How does a binder grip a surface where acidic side chains lie beside exposed hydrophobic ones? Covering nonpolar atoms is favourable, but stripping water from the neighbouring charges has a cost. That is the problem at this site on a response regulatory domain-containing protein from Leptospira, and the binder is an antibody Fv. All structures and binding effects here are inferred by computation rather than observed.

Target sequence: MNFWLIDDDTIYIMIAKRFLAKDGRTKKLRDFQDGEVALKQLQTLSTNSEELPDAILLDINMPFMDGWQFLDEFKKIQGGLAKKITIFMVSSSVDERDIVKANSFPEVKGYLSKPLTQDHIQRLYNDLT

Starting design: VH: QVQLQESGPGLVKPSETLSLTCTVSGFPHPNNVIHWVRQAPGKGLEWLGVIKNPERHRYNTPFTSRLTISVDTSKNQFSLKLSSVTAADTAVYYCAREYKQGLDHWGQGTLVTVSS VL: EIVLTQSPDFQSVTPKEKVTITCRASQSVSSYLHWYQQKPDQSPKLLIKHASTLQSGIPSRFSGSGSGTDFTLTINSLEAEDAATYYCQQSHSKLWTFGQGTKLEIK

Backbone model:
């Protein structure tokens, strides 16, 4: 499984990468602190299924382009990508409005609250397999 | 206690460069996203631009040729330079911190007057 | 550029009355519309984020609604301290814009 983490919280990224790297099913990890940079990279890699992520952990609240704005742009390009990419929304708070909004996007498989836990890792893999 | 403080000269001559500093303190997070907003006397708010780090910034279109926004992350200190100023650049200049797309903390503002 | 047009530009109001201020965007901003209050000689203060989310420390008499192009700020029972200029601001575009402002005065 290839994962991308799109999150401006460098502490969360560091912890999430450690948890994911411990799982033998994790093949590649990349992180982006900027949703626009991540989108450009998806387009650059559009035909490269080996380098494309299988799943993205997407932070809701980011400067410049928030997670919702990323999803809106991702919808426009996903049909041209060499494989299906599953989105998990991530937030430091549990806001019922955000959970409801996340569920309205067919690309979004789940919603994870920070901090990342071992149960979250198990849930990620259960949902991806 | 979170504080933003603008500082710089209150008077700038026409055609010179306006230079301001915003010092940010009391935030527990190392990554501040700082916007600059100005307000001409008796007028509304005008967004100038935003910076997260030295390589990630945006400027409002009318200012792209004259505006430089920068940051010294080691000092948590943000700077604004506006070149070739005219009387139209006379305003109160604010720095403000973004959190989840809202400007939730603002400096007190500093008046800059462009006059010969 | 997304232009935000507020209405009215100015309103003189009586305490305890309901006040409604509108903000119209030149194109859809979804829910990326925020409201600020600026009292005389003070910095702006964030009231409402994402159309309807009341910020901590803001009195419950303030509320926001709308989506797309039409947004409303409501003050349900105006108090004298609410005399200020109110601004809407959009963050949908990479280039942020403010409305021209609505000034409220107390009769």
């Amino acid at each position: 499984m290839n994962f991308w983490l799109i999150d401006d919280d460098t502490i969360y990224i560091m912890i999430a990468k450690r948890f994911l790297a411990k799982d033998g099913r994790t093949k590649k990890l990349r992180d982006f602190q900027d949703g626009e940079v991540a989108l450009k990279q998806l387009q650059t890699l559009s035909t490269n299924s080996e380098e494309l992520p299988d799943a993205i952990l997407l932070d809701i609240n980011m400067p410049f382009m928030d997670g919702w704005q990323f999803l809106d742009e991702f919808k426009k390009i996903q049909g041209g990508l060499a494989k299906k990419i599953t989105i998990f929304m991530v937030s430091s708070s549990v806001d019922e409005r955000d959970i409801v909004k996340a569920n309205s996007f067919p690309e979004v498989k789940g919603y994870l609250s920070k901090p990342l836990t071992q149960d979250h890792i198990q849930r990620l893999y259960n949902d991806l397999t | 206690q979170v504080q933003l403080q603008e500082s710089g000269p209150g008077l700038v001559k026409p055609s010179e460069t306006l230079s301001l500093t915003c010092t940010v303190s009391g935030f527990p997070h190392p990554n501040n996203v700082i916007h600059w907003v100005r307000q001409a006397p008796g007028k509304g708010l005008e967004w100038l631009g935003v910076i997260k780090n030295p390589e990630r910034h945006r400027y409002n279109t009318p200012f792209t040729s004259r505006l430089t926004i920068s940051v010294d992350t080691s000092k948590n200190q943000f700077s604004l330079k506006l070149s070739s100023v005219t009387a139209a650049d006379t305003a109160v200049y604010y720095c403000a911190r973004e959190y989840k797309q809202g400007l939730d903390h603002w400096g007190q503002g500093t008046l800059v007057t462009v006059s010969s | 550029e997304i232009v935000l047009t507020q209405s009215p530009d100015f309103q003189s109001v009586t305490p305890k009355e309901k006040v409604t201020i509108t903000c119209r965007a030149s194109q859809s901003v979804s829910s990326y519309l925020h409201w600020y209050q600026q009292k005389p000689d003070q910095s702006p203060k964030l009231l409402i984020k994402h159309a309807s989310t009341l910020q901590s420390g803001i009195p419950s008499r303030f509320s926001g609604s709308g989506s797309g192009t039409d947004f409303t700020l409501t003050i349900n029972s105006l108090e004298a301290e609410d005399a200020a200029t109110y601004y809407c601001q959009q963050s949908h575009s990479k280039l942020w814009t403010f409305g021209q402002g609505t000034k409220l005065e107390i009769k």

The prefixes H: and L: mark the binder's heavy and light chains, and unprefixed residues belong to the target. Numbering is sequential along each chain. The site includes a target loop from Asn61 to Asp66, together with Asp34, Glu36 and Gln69. Each candidate is built from, and compared with, the best design so far, called the parent.

Do H:Lys100Ser and L:His92Asn favour or disfavour binding to the target? They are predicted to disfavour it. In the parent, H:Lys100 in CDR-H3 rests against Asn61, while L:His92 in CDR-L3 only grazes Gln69. Serine may be too short to reach Asn61, but the candidate cannot be placed reliably on the target, and either change could be responsible. The starting design remains the parent.

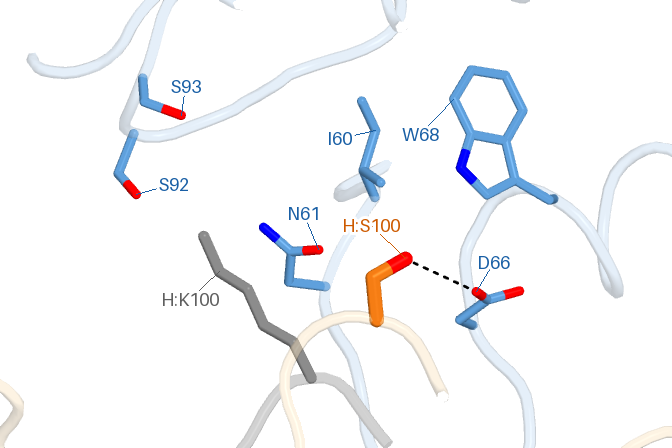
H:Lys100Ser near target Asn61, Asp66 and Trp68, with the old side chain gray, the new one orange and the target's residues blue. The close-ups each come from a single predicted structure, whose polar contacts are dashed; the text counts only contacts that most of the models share.

Do H:Lys52Leu, H:Arg58Val and L:Lys94Tyr compromise binding relative to the parent? Yes, severely, according to the prediction. In CDR-H2, H:Lys52 hydrogen-bonds to the backbone of Gln33 and lies against Pro63 and Phe64. H:Arg58 also touches Phe64, and both it and L:Lys94 in CDR-L3 form salt bridges with Glu36. The new contacts are uncertain, but neutral replacements cannot keep those bridges, a plausible reason for the loss. The changes are dropped.

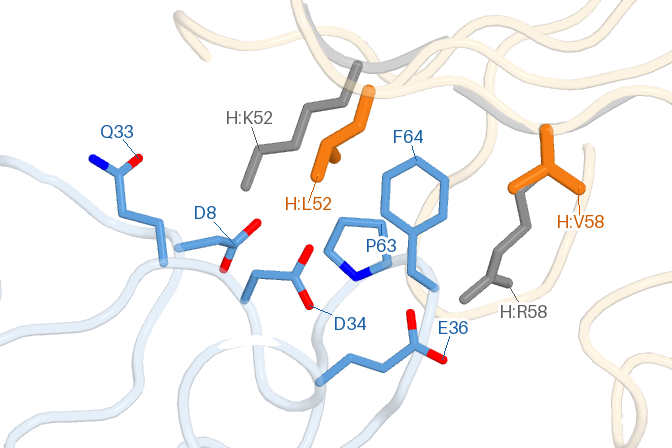
H:Lys52Leu and H:Arg58Val laid onto the parent's pose, with target Gln33, Glu36, Pro63 and Phe64.

Does combining H:Arg56Leu, H:Arg58Ser and L:Tyr32Phe favour binding or disfavour it? It strongly disfavours computed binding, so the parent stays. H:Arg56 in CDR-H2 pairs with Asp34 and Glu36 while leaning on Phe64. Arginine suits such a mixed patch because it offers both a positive charge and a broad surface for packing. L:Tyr32 in CDR-L1 hydrogen-bonds to Asp66 and lies against it and Gln69. No dependable pose emerges, perhaps because all these acids lose partners at once.

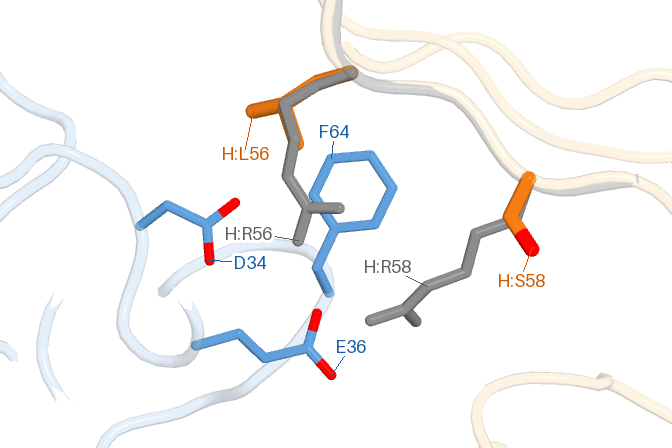
H:Arg56Leu and H:Arg58Ser superimposed on the parent's pose, beside target Asp34, Glu36 and Phe64.

What happens to binding when the binder carries H:Arg56Tyr, L:Tyr32Lys and L:Ser52Asp? It is expected to deteriorate sharply. Tyrosine cannot reproduce the salt bridges of H:Arg56, and lysine at L:32, although opposite in charge to Asp66, gives up the ring that lies against the target. L:Ser52 in CDR-L2 has no consistent contact to lose. With the new arrangement unresolved, the first two changes are only the likelier suspects. None is kept.

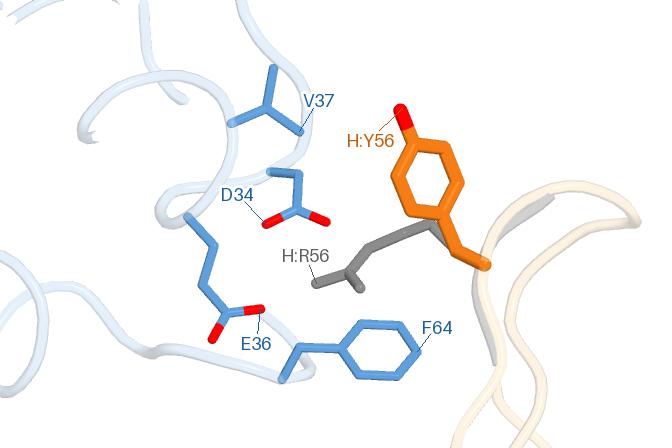
H:Arg56Tyr placed on the parent's pose, with target Asp34, Glu36, Val37 and Phe64.

Would H:Arg56Ile with L:Tyr32Phe hurt how this binder sticks to the target? Yes, it is predicted to hurt badly, and the parent is retained. Isoleucine offers Asp34 and Glu36 no countercharge, and phenylalanine keeps the ring at L:32 but lacks the hydroxyl to bond with Asp66. The candidate's position is uncertain, yet the outcome suggests that an intact H:Arg58 cannot cover for this pair of changes.

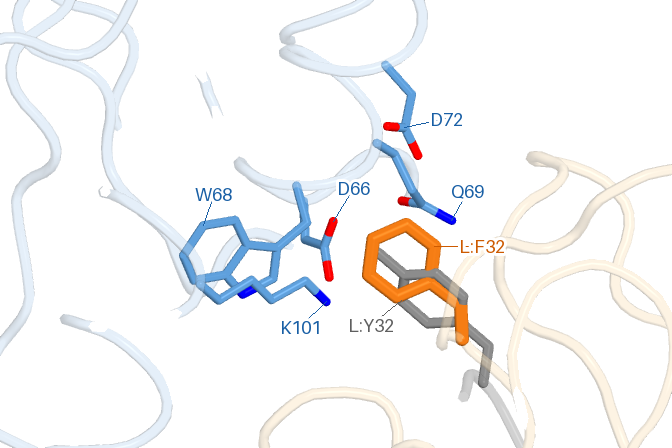
L:Tyr32Phe beside target Asp66, Trp68 and Gln69.

What is the expected binding outcome of H:Val50Tyr, H:Arg56Tyr and H:Arg58Lys? Binding is likely impaired relative to the parent, which stays. All three original CDR-H2 side chains touch Phe64, and the arginines also engage the acids. Lysine preserves a positive charge at H:58, which might explain why the loss is milder than in the earlier candidates lacking H:Arg56. There is no trustworthy pose to check that against.

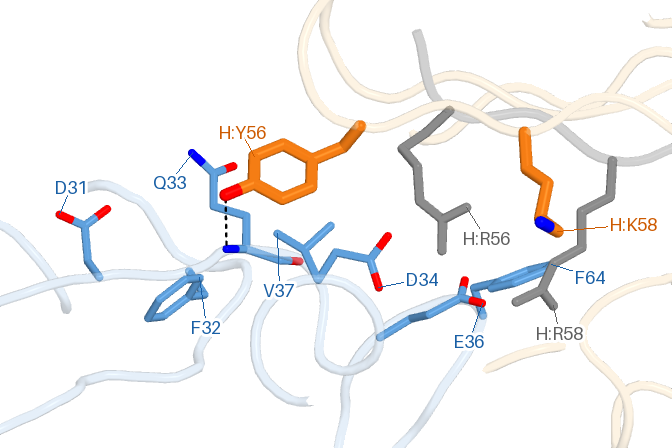
H:Arg56Tyr and H:Arg58Lys near target Asp34, Glu36 and Phe64.

Is binding favoured or disfavoured by H:Val50Ala, H:Gln101Lys and L:Ser91Thr? It is predicted to be favoured, and this candidate becomes the parent. H:Gln101 in CDR-H3 hydrogen-bonds to Gln69. Lysine keeps that bond, adds one to the backbone of Phe64 and settles against Asp66, where its positive charge should be welcome. The other changes thin the interface: H:Ala50 only brushes Phe64, and L:Thr91 in CDR-L3 scarcely meets Gln69, to which the serine makes a backbone hydrogen bond. The lysine is therefore the likeliest source of the gain, though it is not tested alone.

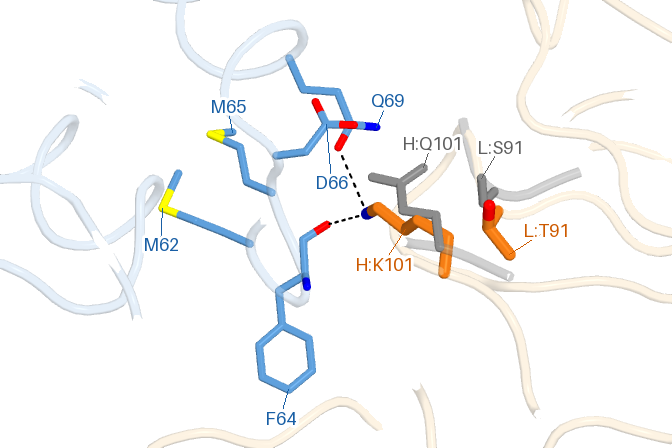
H:Gln101Lys and L:Ser91Thr with target Phe64, Asp66 and Gln69.

Do H:Lys100Val and L:Tyr32Phe compromise binding relative to this new parent? Yes, the computed loss is large, and both are discarded. Short, branched valine may miss the contact that H:Lys100 makes with Asn61, and phenylalanine again cannot hydrogen-bond to Asp66. No clear placement emerges, but the CDR-H2 arginines are untouched, so they appear insufficient by themselves.

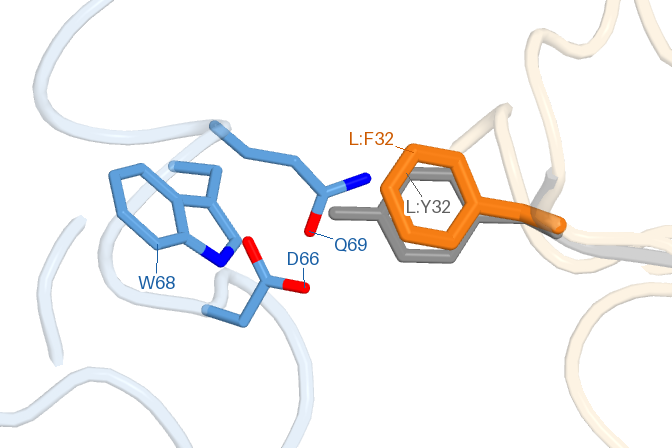
L:Tyr32Phe overlaid on the parent's pose, with target Asp66, Trp68 and Gln69.

Does pairing H:Lys101His with L:Tyr32Asn favour binding or disfavour it? It heavily disfavours modelled binding, leaving the parent in place. Both original residues contact Asp66 and Gln69. Histidine is shorter than lysine and mostly neutral, while asparagine lacks tyrosine's reach and ring. The new contacts cannot be assigned, but the pair probably loosens the hold on this part of the site.

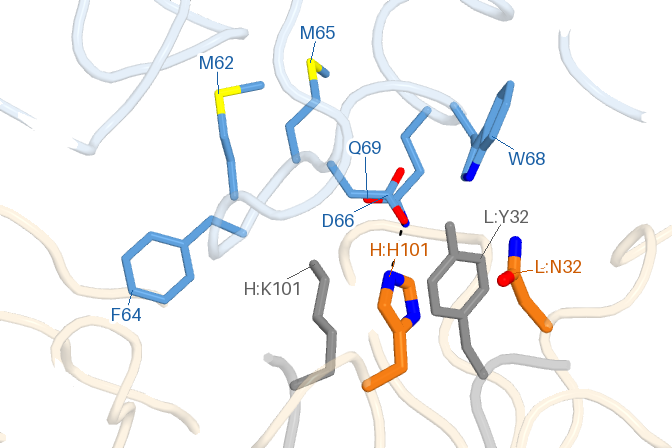
H:Lys101His and L:Tyr32Asn near target Phe64, Asp66, Trp68 and Gln69.

What happens to binding with H:Ala50Val, L:Ser31Asp and L:Thr91Ser? Predicted binding improves, and all three changes carry forward. Restoring valine turns a glancing contact with Phe64 back into hydrophobic packing. The restored L:Ser91, like the threonine, only skims Gln69. In CDR-L1, L:Ser31 has no lasting contact, whereas aspartate just reaches the target's own Lys101 and may add a weak attraction. Better cover for Phe64 is a reasonable explanation, although the contributions cannot be separated.

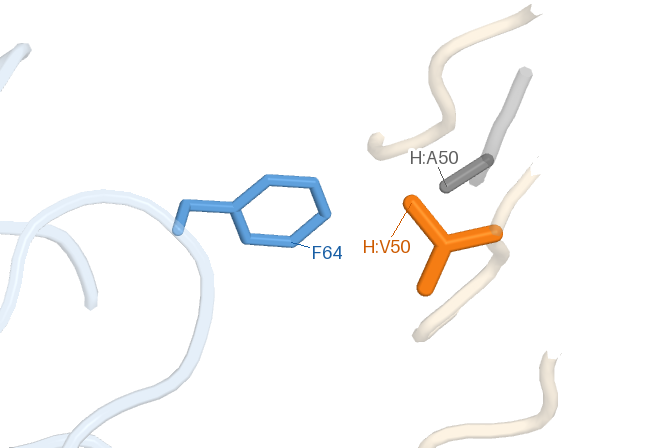
H:Ala50Val beside target Phe64.

Would H:Tyr99Asp and L:Ser52Gln hurt the binder's hold on the target? No, they are predicted to help, and the candidate becomes the parent. Position H:99 in CDR-H3 makes no persistent target contact with either side chain. L:Gln52 lightly touches Arg97, where serine has no regular partner. Meanwhile, a salt bridge that H:Lys52 makes with Asp8 in the outgoing parent disappears. These contacts do not explain the gain.

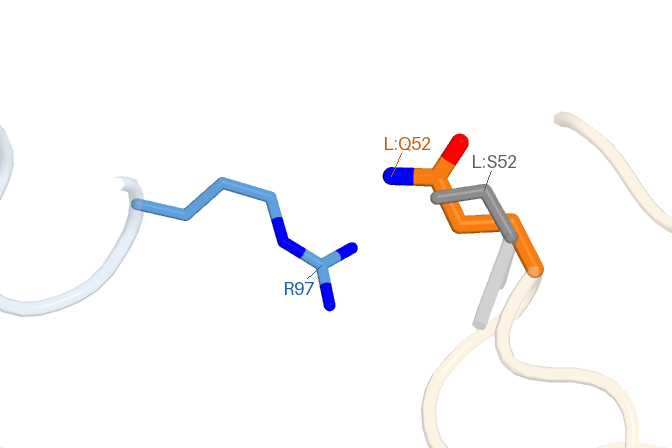
L:Ser52Gln beside target Arg97.

What outcome is expected from H:Val50Ile, H:Arg56Tyr and L:Lys94Glu? Predicted binding is greatly impaired, so the parent stands. H:Ile50 and H:Tyr56 both maintain packing against Phe64, but the salt bridges from H:56 to Asp34 and Glu36 are gone. At L:94, a lysine paired with Glu36 gives way to a negative charge close to that same acid. Lost attraction and added repulsion probably outweigh the preserved packing.

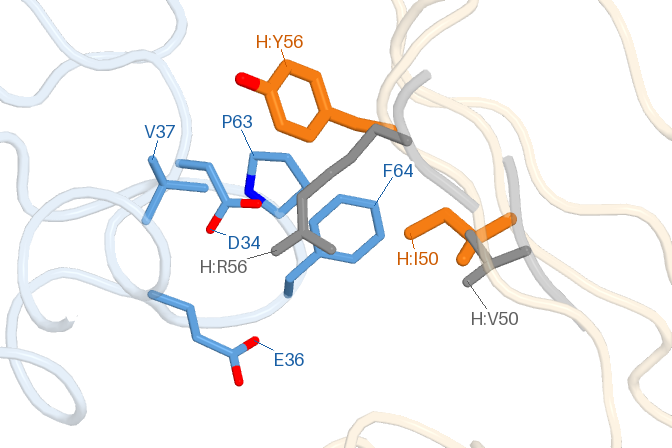
H:Arg56Tyr and H:Val50Ile with target Asp34, Glu36, Pro63 and Phe64.

Do H:Lys52Phe, H:Arg58Val and H:Lys101His favour or disfavour binding? They are computed to disfavour it strongly, and none is adopted. In this parent H:Lys52 only brushes the target. H:Arg58, however, still engages Glu36 and Phe64, and H:Lys101 bonds to the Phe64 backbone while lying against Asp66. Removing positive charge near these acids is a plausible cause, though the candidate's geometry remains undetermined.

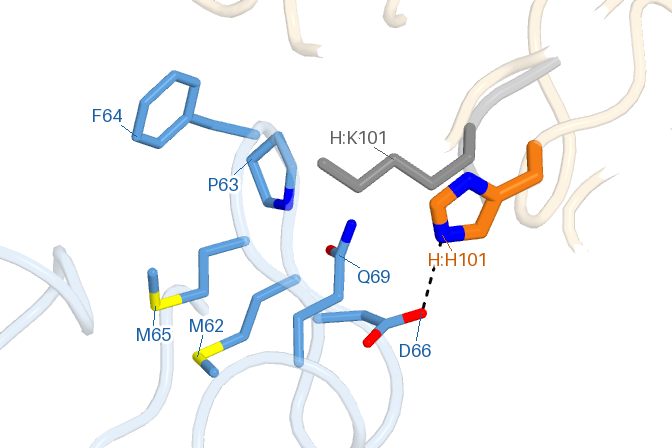
H:Lys101His near target Phe64, Met65, Asp66 and Gln69.

Do H:Lys52Ile, H:Glu98Trp and H:Lys100Tyr compromise binding relative to the parent? Yes, the prediction is far poorer, and they are set aside. New contacts do appear: H:Ile52 fits against Pro63 and Phe64, H:Tyr100 hydrogen-bonds to Asp8 and extends its packing from Asn61 to Met62 and Pro63, and L:Thr53 bonds to Arg97. But H:Trp98 in CDR-H3 loses the glutamate's contact with Pro63. Unchanged residues suffer too, as H:Arg56 loses its bridge to Glu36 and H:Lys101 lets go of the Phe64 backbone and Asp66. The bulky rings may shift the interface, trading valuable interactions for lesser ones.

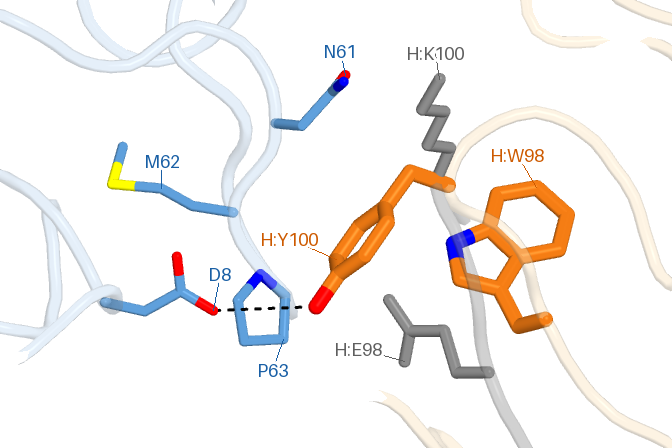
H:Lys100Tyr and H:Glu98Trp with target Asp8, Asn61, Met62 and Pro63.

The best design overall differs from the start by H:Tyr99Asp, H:Gln101Lys, L:Ser31Asp and L:Ser52Gln. Its predicted binding is far better, and its interface is modelled with confidence.

Final design: VH: QVQLQESGPGLVKPSETLSLTCTVSGFPHPNNVIHWVRQAPGKGLEWLGVIKNPERHRYNTPFTSRLTISVDTSKNQFSLKLSSVTAADTAVYYCAREDKKGLDHWGQGTLVTVSS VL: EIVLTQSPDFQSVTPKEKVTITCRASQSVSDYLHWYQQKPDQSPKLLIKHAQTLQSGIPSRFSGSGSGTDFTLTINSLEAEDAATYYCQQSHSKLWTFGQGTKLEIK

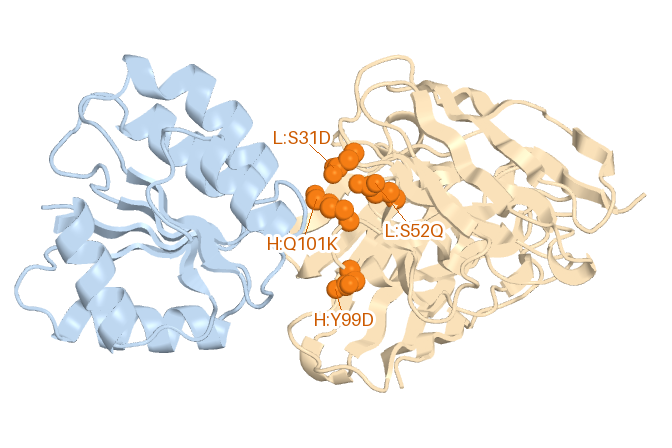
The whole final complex, with the target pale blue, the binder pale orange and the side chains that differ from the start as orange spheres.

The predictions favour long, positive side chains facing this target's acids: H:Arg56 at Asp34 and Glu36, H:Arg58 and L:Lys94 at Glu36, and H:Lys101 beside Asp66, bonding to the Phe64 backbone. They favour compact hydrophobic packing alongside, with H:Val50 against Phe64 and H:Val33 against Pro63. They also support keeping L:Tyr32, whose hydroxyl and ring meet Asp66 and Gln69, along with H:Lys100 at Asn61, H:Glu98 at Pro63 and L:His92 with its backbone hydrogen bond to Gln69. Because the changes come in groups, each preference is an inference. The predictions argue against neutralising the salt-bridging residues, placing an acid next to Glu36, or adding bulk to CDR-H3 at the expense of the existing polar contacts.